# Substitutions in a nanobody designed against PaREP6

The target is PaREP6, from Thermoprotei.

Target sequence: MEEYLKELEKAREFRRRMADWKYIESRPEPLKTALKLLVETGDLWYSATMTGIPVDLLNEERIKAKIPLTVI

Starting nanobody, numbered sequentially rather than by an antibody scheme: ELQLVESGGGLVQAGGSLTVSCAASGDISGYLSMGWSRQAPGKERELVAEIDRRGNTIYADTVKGRFTISRDNAKNTLYLQMNSLKPEDTAMYYCAALGGRPGRDGRGHWGQGTQVTVSG

In silico complex, binder last:
Amino acid sequence: MEEYLKELEKAREFRRRMADWKYIESRPEPLKTALKLLVETGDLWYSATMTGIPVDLLNEERIKAKIPLTVI
Amino acid sequence: ELQLVESGGGLVQAGGSLTVSCAASGDISGYLSMGWSRQAPGKERELVAEIDRRGNTIYADTVKGRFTISRDNAKNTLYLQMNSLKPEDTAMYYCAALGGRPGRDGRGHWGQGTQVTVSG
């Protein structure tokens, strides 16, 4: 369990470093919030659901924002 | 059920080029994007590239300008064209289907990998 939590934290830090924060900050709400939530959680469906953003749109926007879904 | 099978790996000289492929069979419709990762022995798996259905891409800084990800939606095939290869590109390269709903297969679906070895 602790090893799994460490892997999640590493992935979160990687998303934070990769993300294009200039792009994210340029986006209108609620999309900006959805992108930030995705950086923190890595959970695309959760982030889309919690902000009311269609998941297809959030997926396109996260790629433009350089937020990867691969586990590191 | 989705199956991902990578191919095209091999031994190549530094400075050379290689294309690896990932054939998807089964229902890909539940996944919003595809990607490549890699893992060298004793190292953590790292991002290489991702691509969505519309062709938008992410590249890791370490491969940007040298590698090109592409997909052929008609063939359900993902490609990674690797140019200007370096010994540090030596790794097992894994194909992934990404952005699926949580379920039996989890959030990602991965292939078995194809080995790329760059000598010199």
């Amino acid at each position: 369990m602790e090893e799994y939590l460490k892997e999640l934290e590493k992935a979160r830090e990687f998303r934070r470093r990769m993300a294009d924060w200039k792009y994210i900050e340029s986006r209108p709400e609620p999309l900006k919030t959805a992108l930030k939530l995705l950086v923190e959680t890595g959970d695309l469906w959760y982030s889309a659901t919690m902000t009311g953003i269609p998941v297809d749109l959030l997926n396109e926007e996260r790629i433009k924002a350089k937020i990867p879904l691969t586990v590191i | 059920e989705l199956q991902l099978v990578e191919s095209g790996g091999g031994l190549v000289q530094a400075g050379g080029s290689l294309t690896v492929s990932c054939a998807a069979s089964g229902d890909i419709s539940g996944y919003l994007s595809m990607g490549w990762s890699r893992q060298a022995p004793g190292k953590e798996r790292e991002l290489v590239a991702e691509i969505d259905r519309r062709g938008n891409t992410i590249y890791a800084d370490t491969v940007k300008g040298r590698f090109t990800i592409s997909r052929d939606n008609a063939k359900n095939t993902l490609y990674l064209q690797m140019n200007s290869l370096k010994p540090e590109d030596t790794a097992m390269y894994y194909c992934a289907a990404l952005g699926g709903r949580p379920g039996r297969d989890g959030r990602g679906h991965w292939g078995q990998g194809t080995q790329v070895t760059v000598s010199g």

Every structure and outcome here comes from computational prediction, with nothing measured in a lab.

## 1. R53K

The starting design is the first reference, and its CDR2 residue R53 has no consistent contact with the target. With lysine there, the variant ranks better and becomes the reference. K53 finds no lasting partner either, so the contacts do not explain the gain.

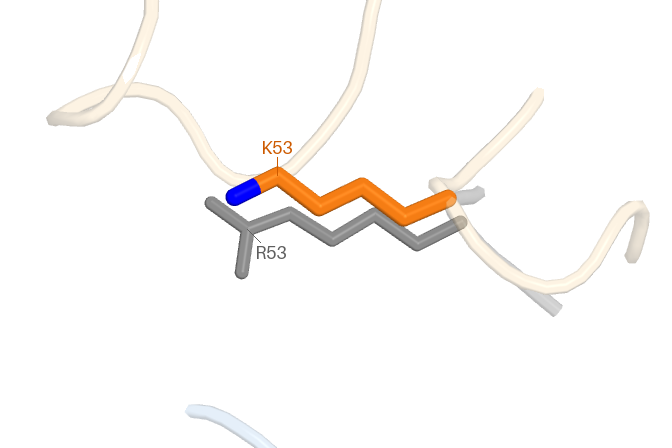
R53K, with no target residue near enough to draw; close-ups show the old side chain in gray, the new one in orange and target residues in blue. Only one of the repeated predictions is pictured each time, with dashes for its possible hydrogen bonds; only those that persist from model to model count as bonds in the text.

## 2. L32S

Serine replaces L32 in CDR1, which rests against the target's helical residues V55 and N59. This variant ranks far worse, so leucine stays. S32 still meets N59 but not V55, and binder T57 loses its backbone hydrogen bond to target K66. A small polar side chain is probably a poor cover for this surface.

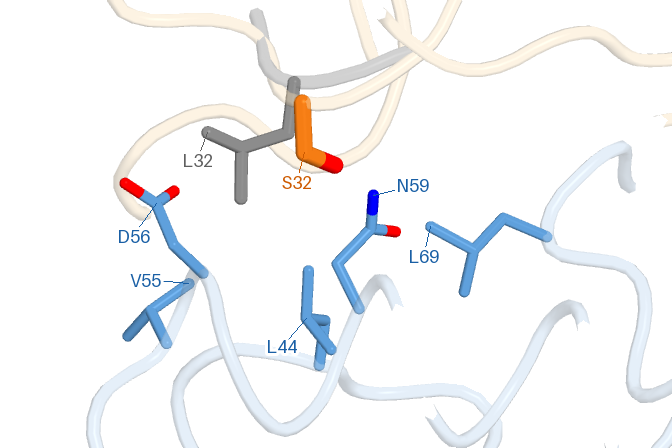
L32S beside target L44, V55, D56, N59 and L69.

## 3. E50Q

E50 in CDR2 forms a salt bridge with target R62, lies against P68 and T70, and hydrogen-bonds to the backbone of L69 and T70 and to the T70 side chain. Changing it to glutamine is expected to give a far weaker binder, and the reference stands.

Q50 hydrogen-bonds to R62 and the L69 backbone, but the salt bridge and its T70 contacts are gone. Binder L47 and L98 also come away from T70. Glutamine is about the same size, which suggests that this site needs the carboxylate, with its negative charge and paired acceptor oxygens.

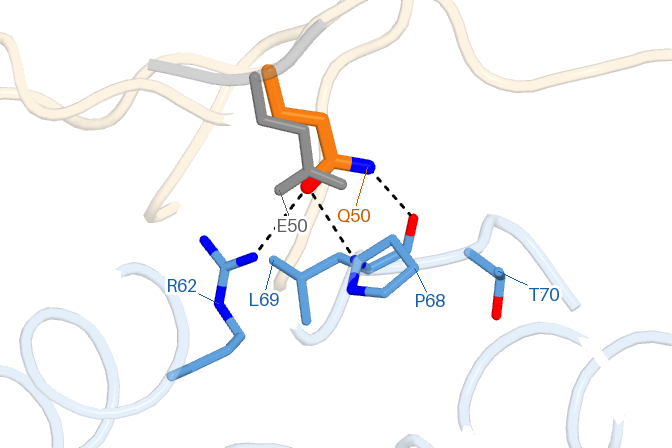
E50Q with target R62, P68, L69 and T70.

## 4. D52Y

D52 in CDR2, which touches target I63, becomes tyrosine. The variant ranks far worse and is set aside. The prediction gives no reliable placement for Y52, so its contacts cannot be read. The ring may simply be too large for the space beside the target helix.

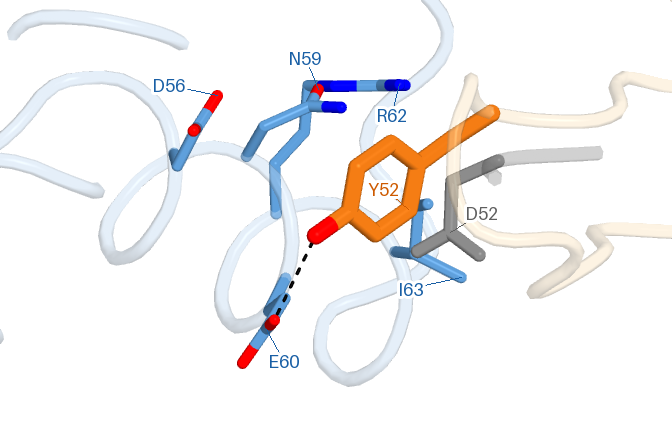
D52Y near target D56, N59, E60, R62 and I63.

## 5. D52S

The same D52, still against target I63, now becomes serine. This ranks better, and S52 is carried forward. Its hydroxyl hydrogen-bonds to target E60, which also gains hydrogen bonds from binder N56 and the backbone of binder R54. Removing a negative charge near E60 plausibly lets CDR2 settle around that glutamate. This seems to outweigh some lost contacts between binder L47 and E50 and the target's P68–T70 loop.

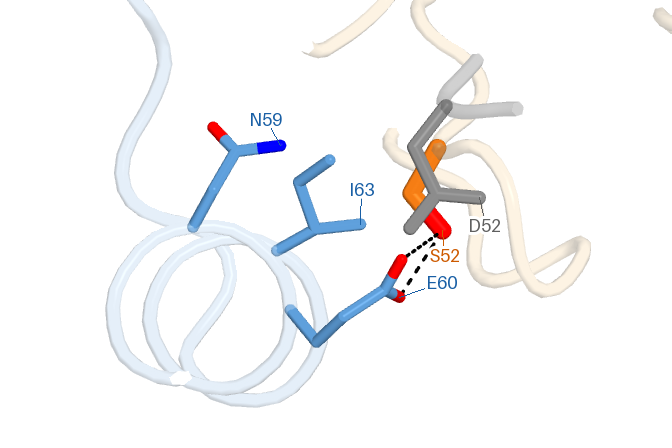
D52S with target N59, E60 and I63.

## 6. K53R

Binder K53, whose backbone now hydrogen-bonds to target E60, reverts to arginine. The ranking is essentially unchanged, and the reference keeps lysine. R53 forms a salt bridge with target D56 to no evident benefit. The earlier advantage of lysine may therefore depend on the surrounding sequence.

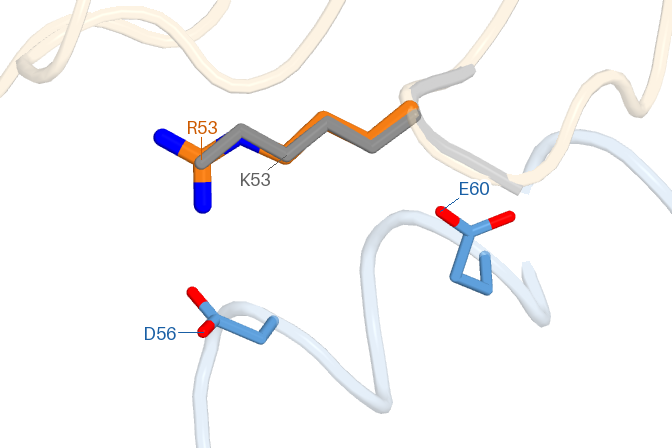
K53R alongside target D56 and E60.

## 7. K53A and I58E

Two CDR2 substitutions come together: alanine for K53, with its backbone bond to target E60, and glutamate for I58, which nestles among target I63, K66 and P68. The pair ranks far worse, and neither is kept.

A53 only grazes E60. E58 makes a salt bridge with K66 but gives up the isoleucine's packing. Binder N56 also leaves target I63 and K64, and the hydrogen bond from binder S33 moves from target R62 to N59. Placing a charge on a largely nonpolar patch is a plausible cause, although the two effects cannot be separated.

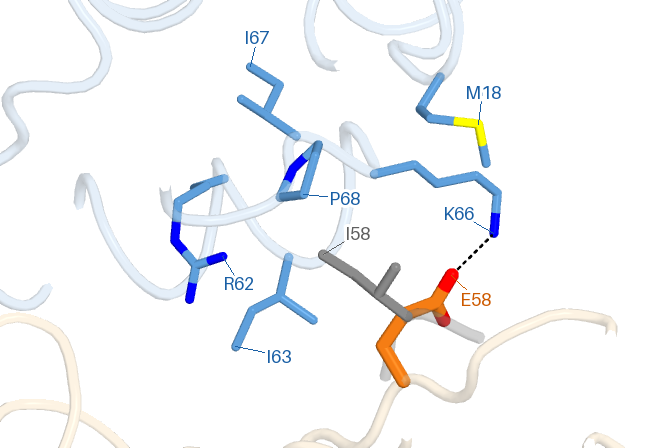
I58E among target M18, R62, I63, K66, I67 and P68.

## 8. I58L

Binder I58 alone changes to leucine, at the same patch of target I63, K66 and P68. A stronger binder is expected, and this variant becomes the reference. L58 keeps those partners, while binder L47 gains target M18 and T70, and binder L32 gains target D56. Moving the branch point preserves the nonpolar character and may let neighboring surfaces fit more closely.

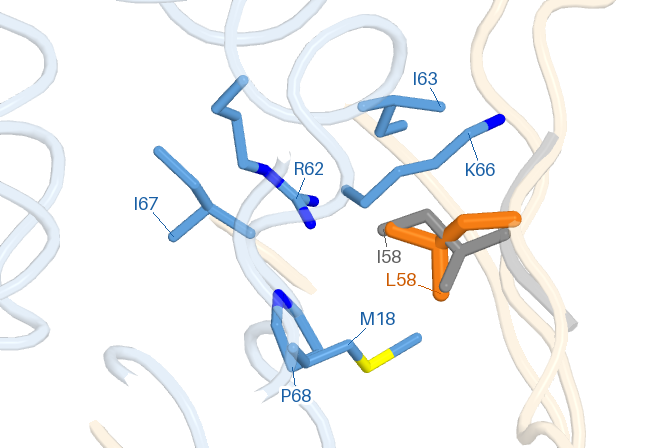
I58L among target M18, R62, I63, K66, I67 and P68.

## 9. R54G

R54 in CDR2 leans on target E60 and hydrogen-bonds to it through the backbone. With glycine in its place, the variant ranks about the same, and arginine stays. G54 retains the backbone bond, suggesting that the main chain does most of the work here.

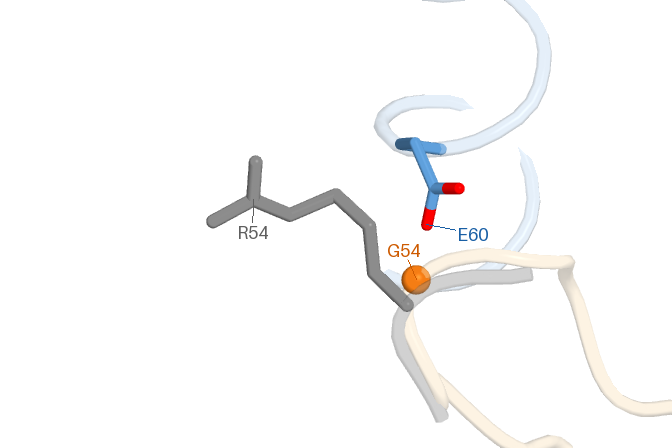
R54G next to target E60.

## 10. L32D

Aspartate replaces binder L32, which contacts target V55, D56 and N59 and makes a backbone hydrogen bond to N59. The result is expected to be a far weaker binder and is dropped. D32 keeps the backbone bond and touches target L44 and N59, but its carboxylate sits close to that of D56. Charge repulsion likely adds to the cost of losing a nonpolar side chain.

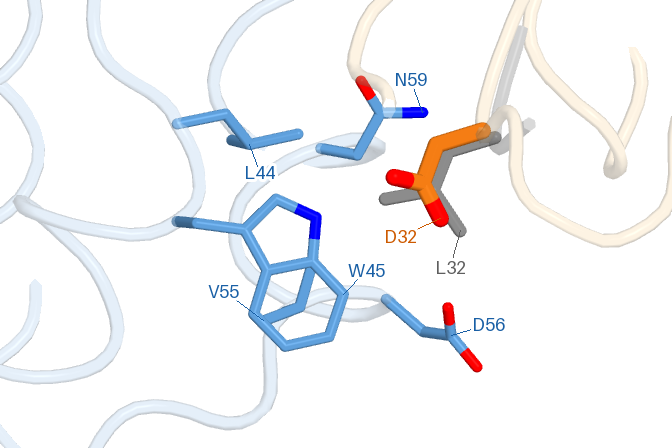
L32D with target L44, W45, V55, D56 and N59.

## 11. R107N

R107 in CDR3, which has no persistent target partner, becomes asparagine. The variant ranks level with the reference and is not adopted. N107 reaches target V71, while binder L32 loses target D56 and binder L47 loses target T70. These changes may offset one another.

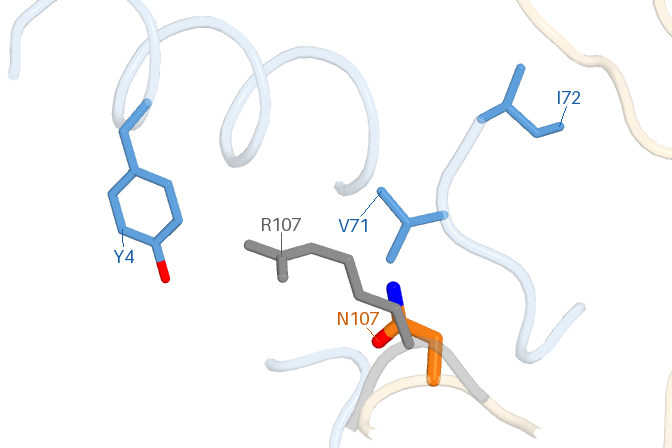
R107N near target Y4, V71 and I72.

## 12. L32P

Proline takes the place of binder L32 against target V55, D56 and N59. The ranking hardly moves, so leucine remains. P32 holds on to N59 through both packing and the backbone hydrogen bond, but loses V55 and D56. Since proline is tolerated without V55, losing that contact is unlikely to explain the serine and aspartate results by itself. A preference for nonpolar side chains fits all three variants better.

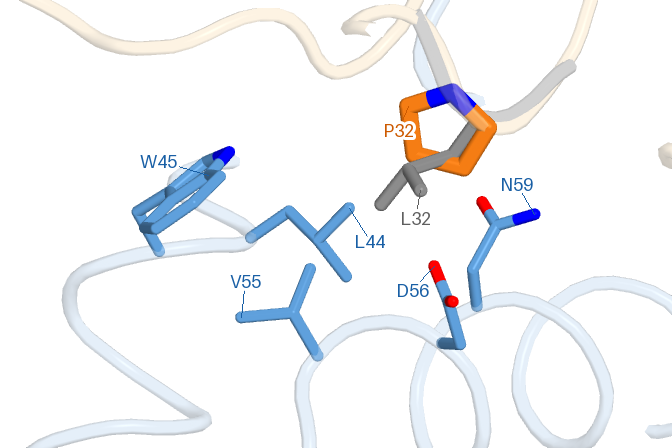
L32P with target L44, W45, V55, D56 and N59.

## 13. S33A and G100P

Alanine replaces S33 in CDR1, which hydrogen-bonds to target R62, and proline replaces G100 in CDR3, whose backbone hydrogen-bonds to target W45. Together they rank better, and both enter the reference.

Neither hydrogen bond survives. A33 only brushes target N59, R62, I63 and T70, and P100 makes slight contact with W45. Binder L32 trades target V55 for W45, binder L47 trades T70 for target V71, and binder E50 also gains V71. Proline may stiffen CDR3, and alanine may suit a partly buried site, but neither substitution can be credited alone.

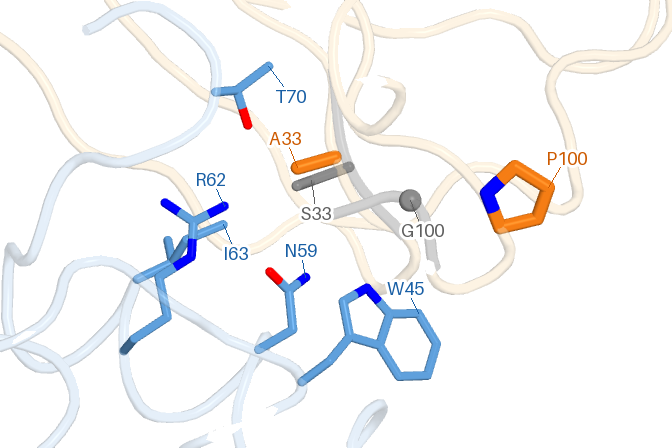
S33A and G100P with target W45, N59, R62, I63 and T70.

## 14. G103R

Arginine goes in at CDR3 residue G103, which makes no regular contact with the target. No appreciable change in ranking follows, and glycine is retained. R103 also lacks a stable partner, probably because it faces solvent.

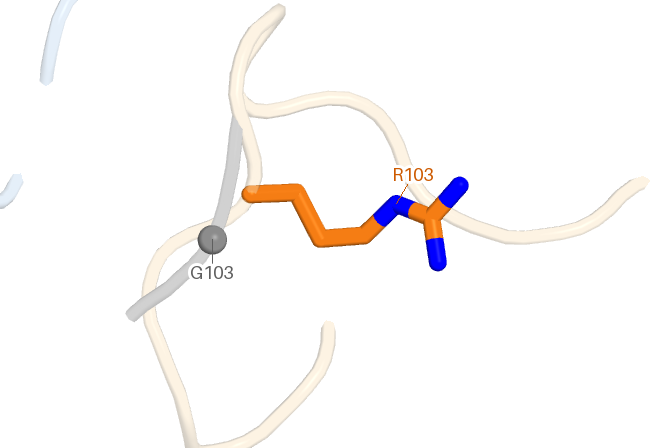
G103R, with no target residue close enough to be shown.

## 15. N56Q

N56 in CDR2 hydrogen-bonds to target E60 and sits against target I63 and K64. Lengthened to glutamine, it gives a variant that ranks far worse, leaving the reference unchanged. Q56 keeps the packing but loses the E60 bond. The salt bridge from binder K53 to target D56 and the backbone bond from binder T57 to target K66 also disappear. The amide chemistry is the same, so the extra methylene probably misplaces it and disturbs the loop.

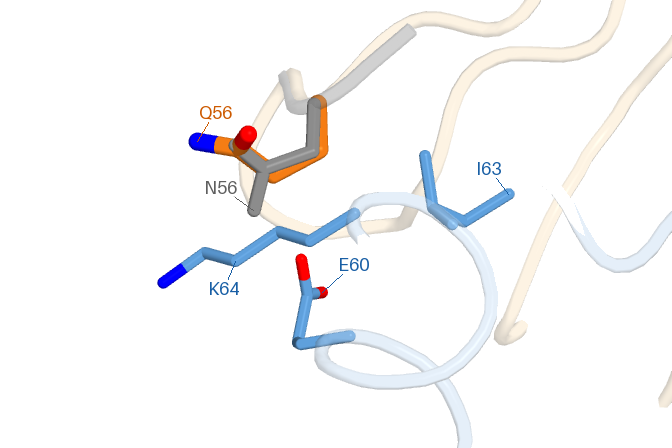
N56Q beside target E60, I63 and K64.

## 16. G35M

G35, at the end of CDR1, is in only light contact with target T70 and V71. Methionine here ranks worse and is not kept. M35 presses against V71, but binder L47 loses target F14, M18 and P68. The added bulk seems to win a local contact at the expense of a broader nonpolar patch.

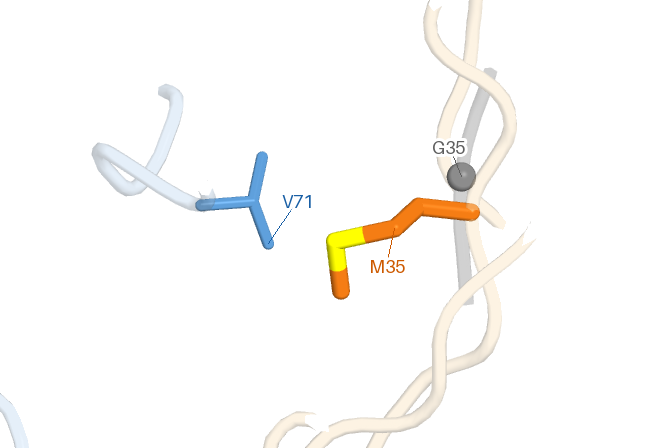
G35M next to target V71.

## 17. R101V

Valine replaces R101 in CDR3, which by now only skims target W45. The variant ranks on a par with the reference, which keeps arginine. V101 touches W45 just as lightly, so this side chain appears to contribute little.

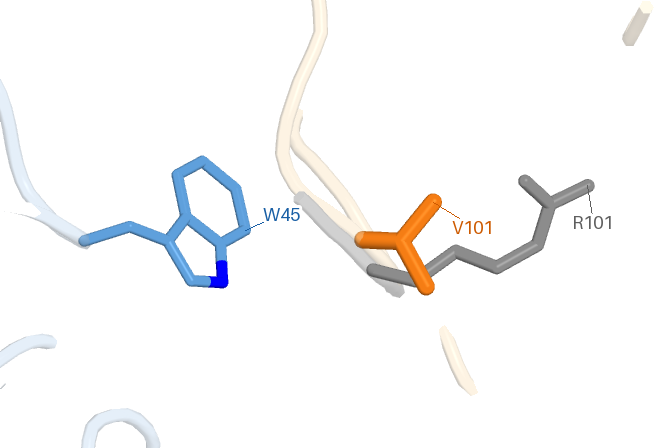
R101V beside target W45.

## The final design

The best design overall is variant 13, carrying S33A, D52S, R53K, I58L and G100P. It ranks far better than the starting nanobody, and its interface is predicted with confidence.

Final sequence: ELQLVESGGGLVQAGGSLTVSCAASGDISGYLAMGWSRQAPGKERELVAEISKRGNTLYADTVKGRFTISRDNAKNTLYLQMNSLKPEDTAMYYCAALGPRPGRDGRGHWGQGTQVTVSG

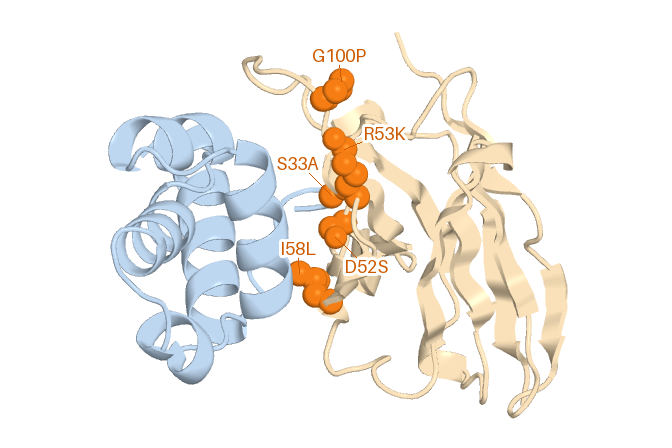
The whole final complex, with the target in pale blue, the binder in pale orange and the side chains that differ from the start as orange spheres.

## What PaREP6 wants from a binder

The predictions favor an interface centered on CDR2. Glutamate at binder position 50 pairs with target R62 and hydrogen-bonds to the target's L69–T70 segment. A small, neutral serine at 52 and asparagine at 56 engage target E60, joined by the backbone of binder residue 54.

Around these polar contacts, the predictions favor nonpolar side chains: leucine at binder position 58 against target I63, K66 and P68, and leucine or proline at 32 against target N59. Alanine at 33 and proline at 100 are favored as a pair. In the modeled complex, framework L47 covers target F14, M18, P68 and V71, framework E44 pairs with target K10, and CDR3 residues L98 and P102 meet target T70 and W45, though none of these binder positions is tested by substitution.

The changes to avoid in the binder are a small polar or acidic residue at 32, loss of the charge at 50, bulk at 35 or 52, a longer amide at 56 and, less certainly, a negative charge at 58. The substitutions tried at 54, 101, 103 and 107 make little predicted difference.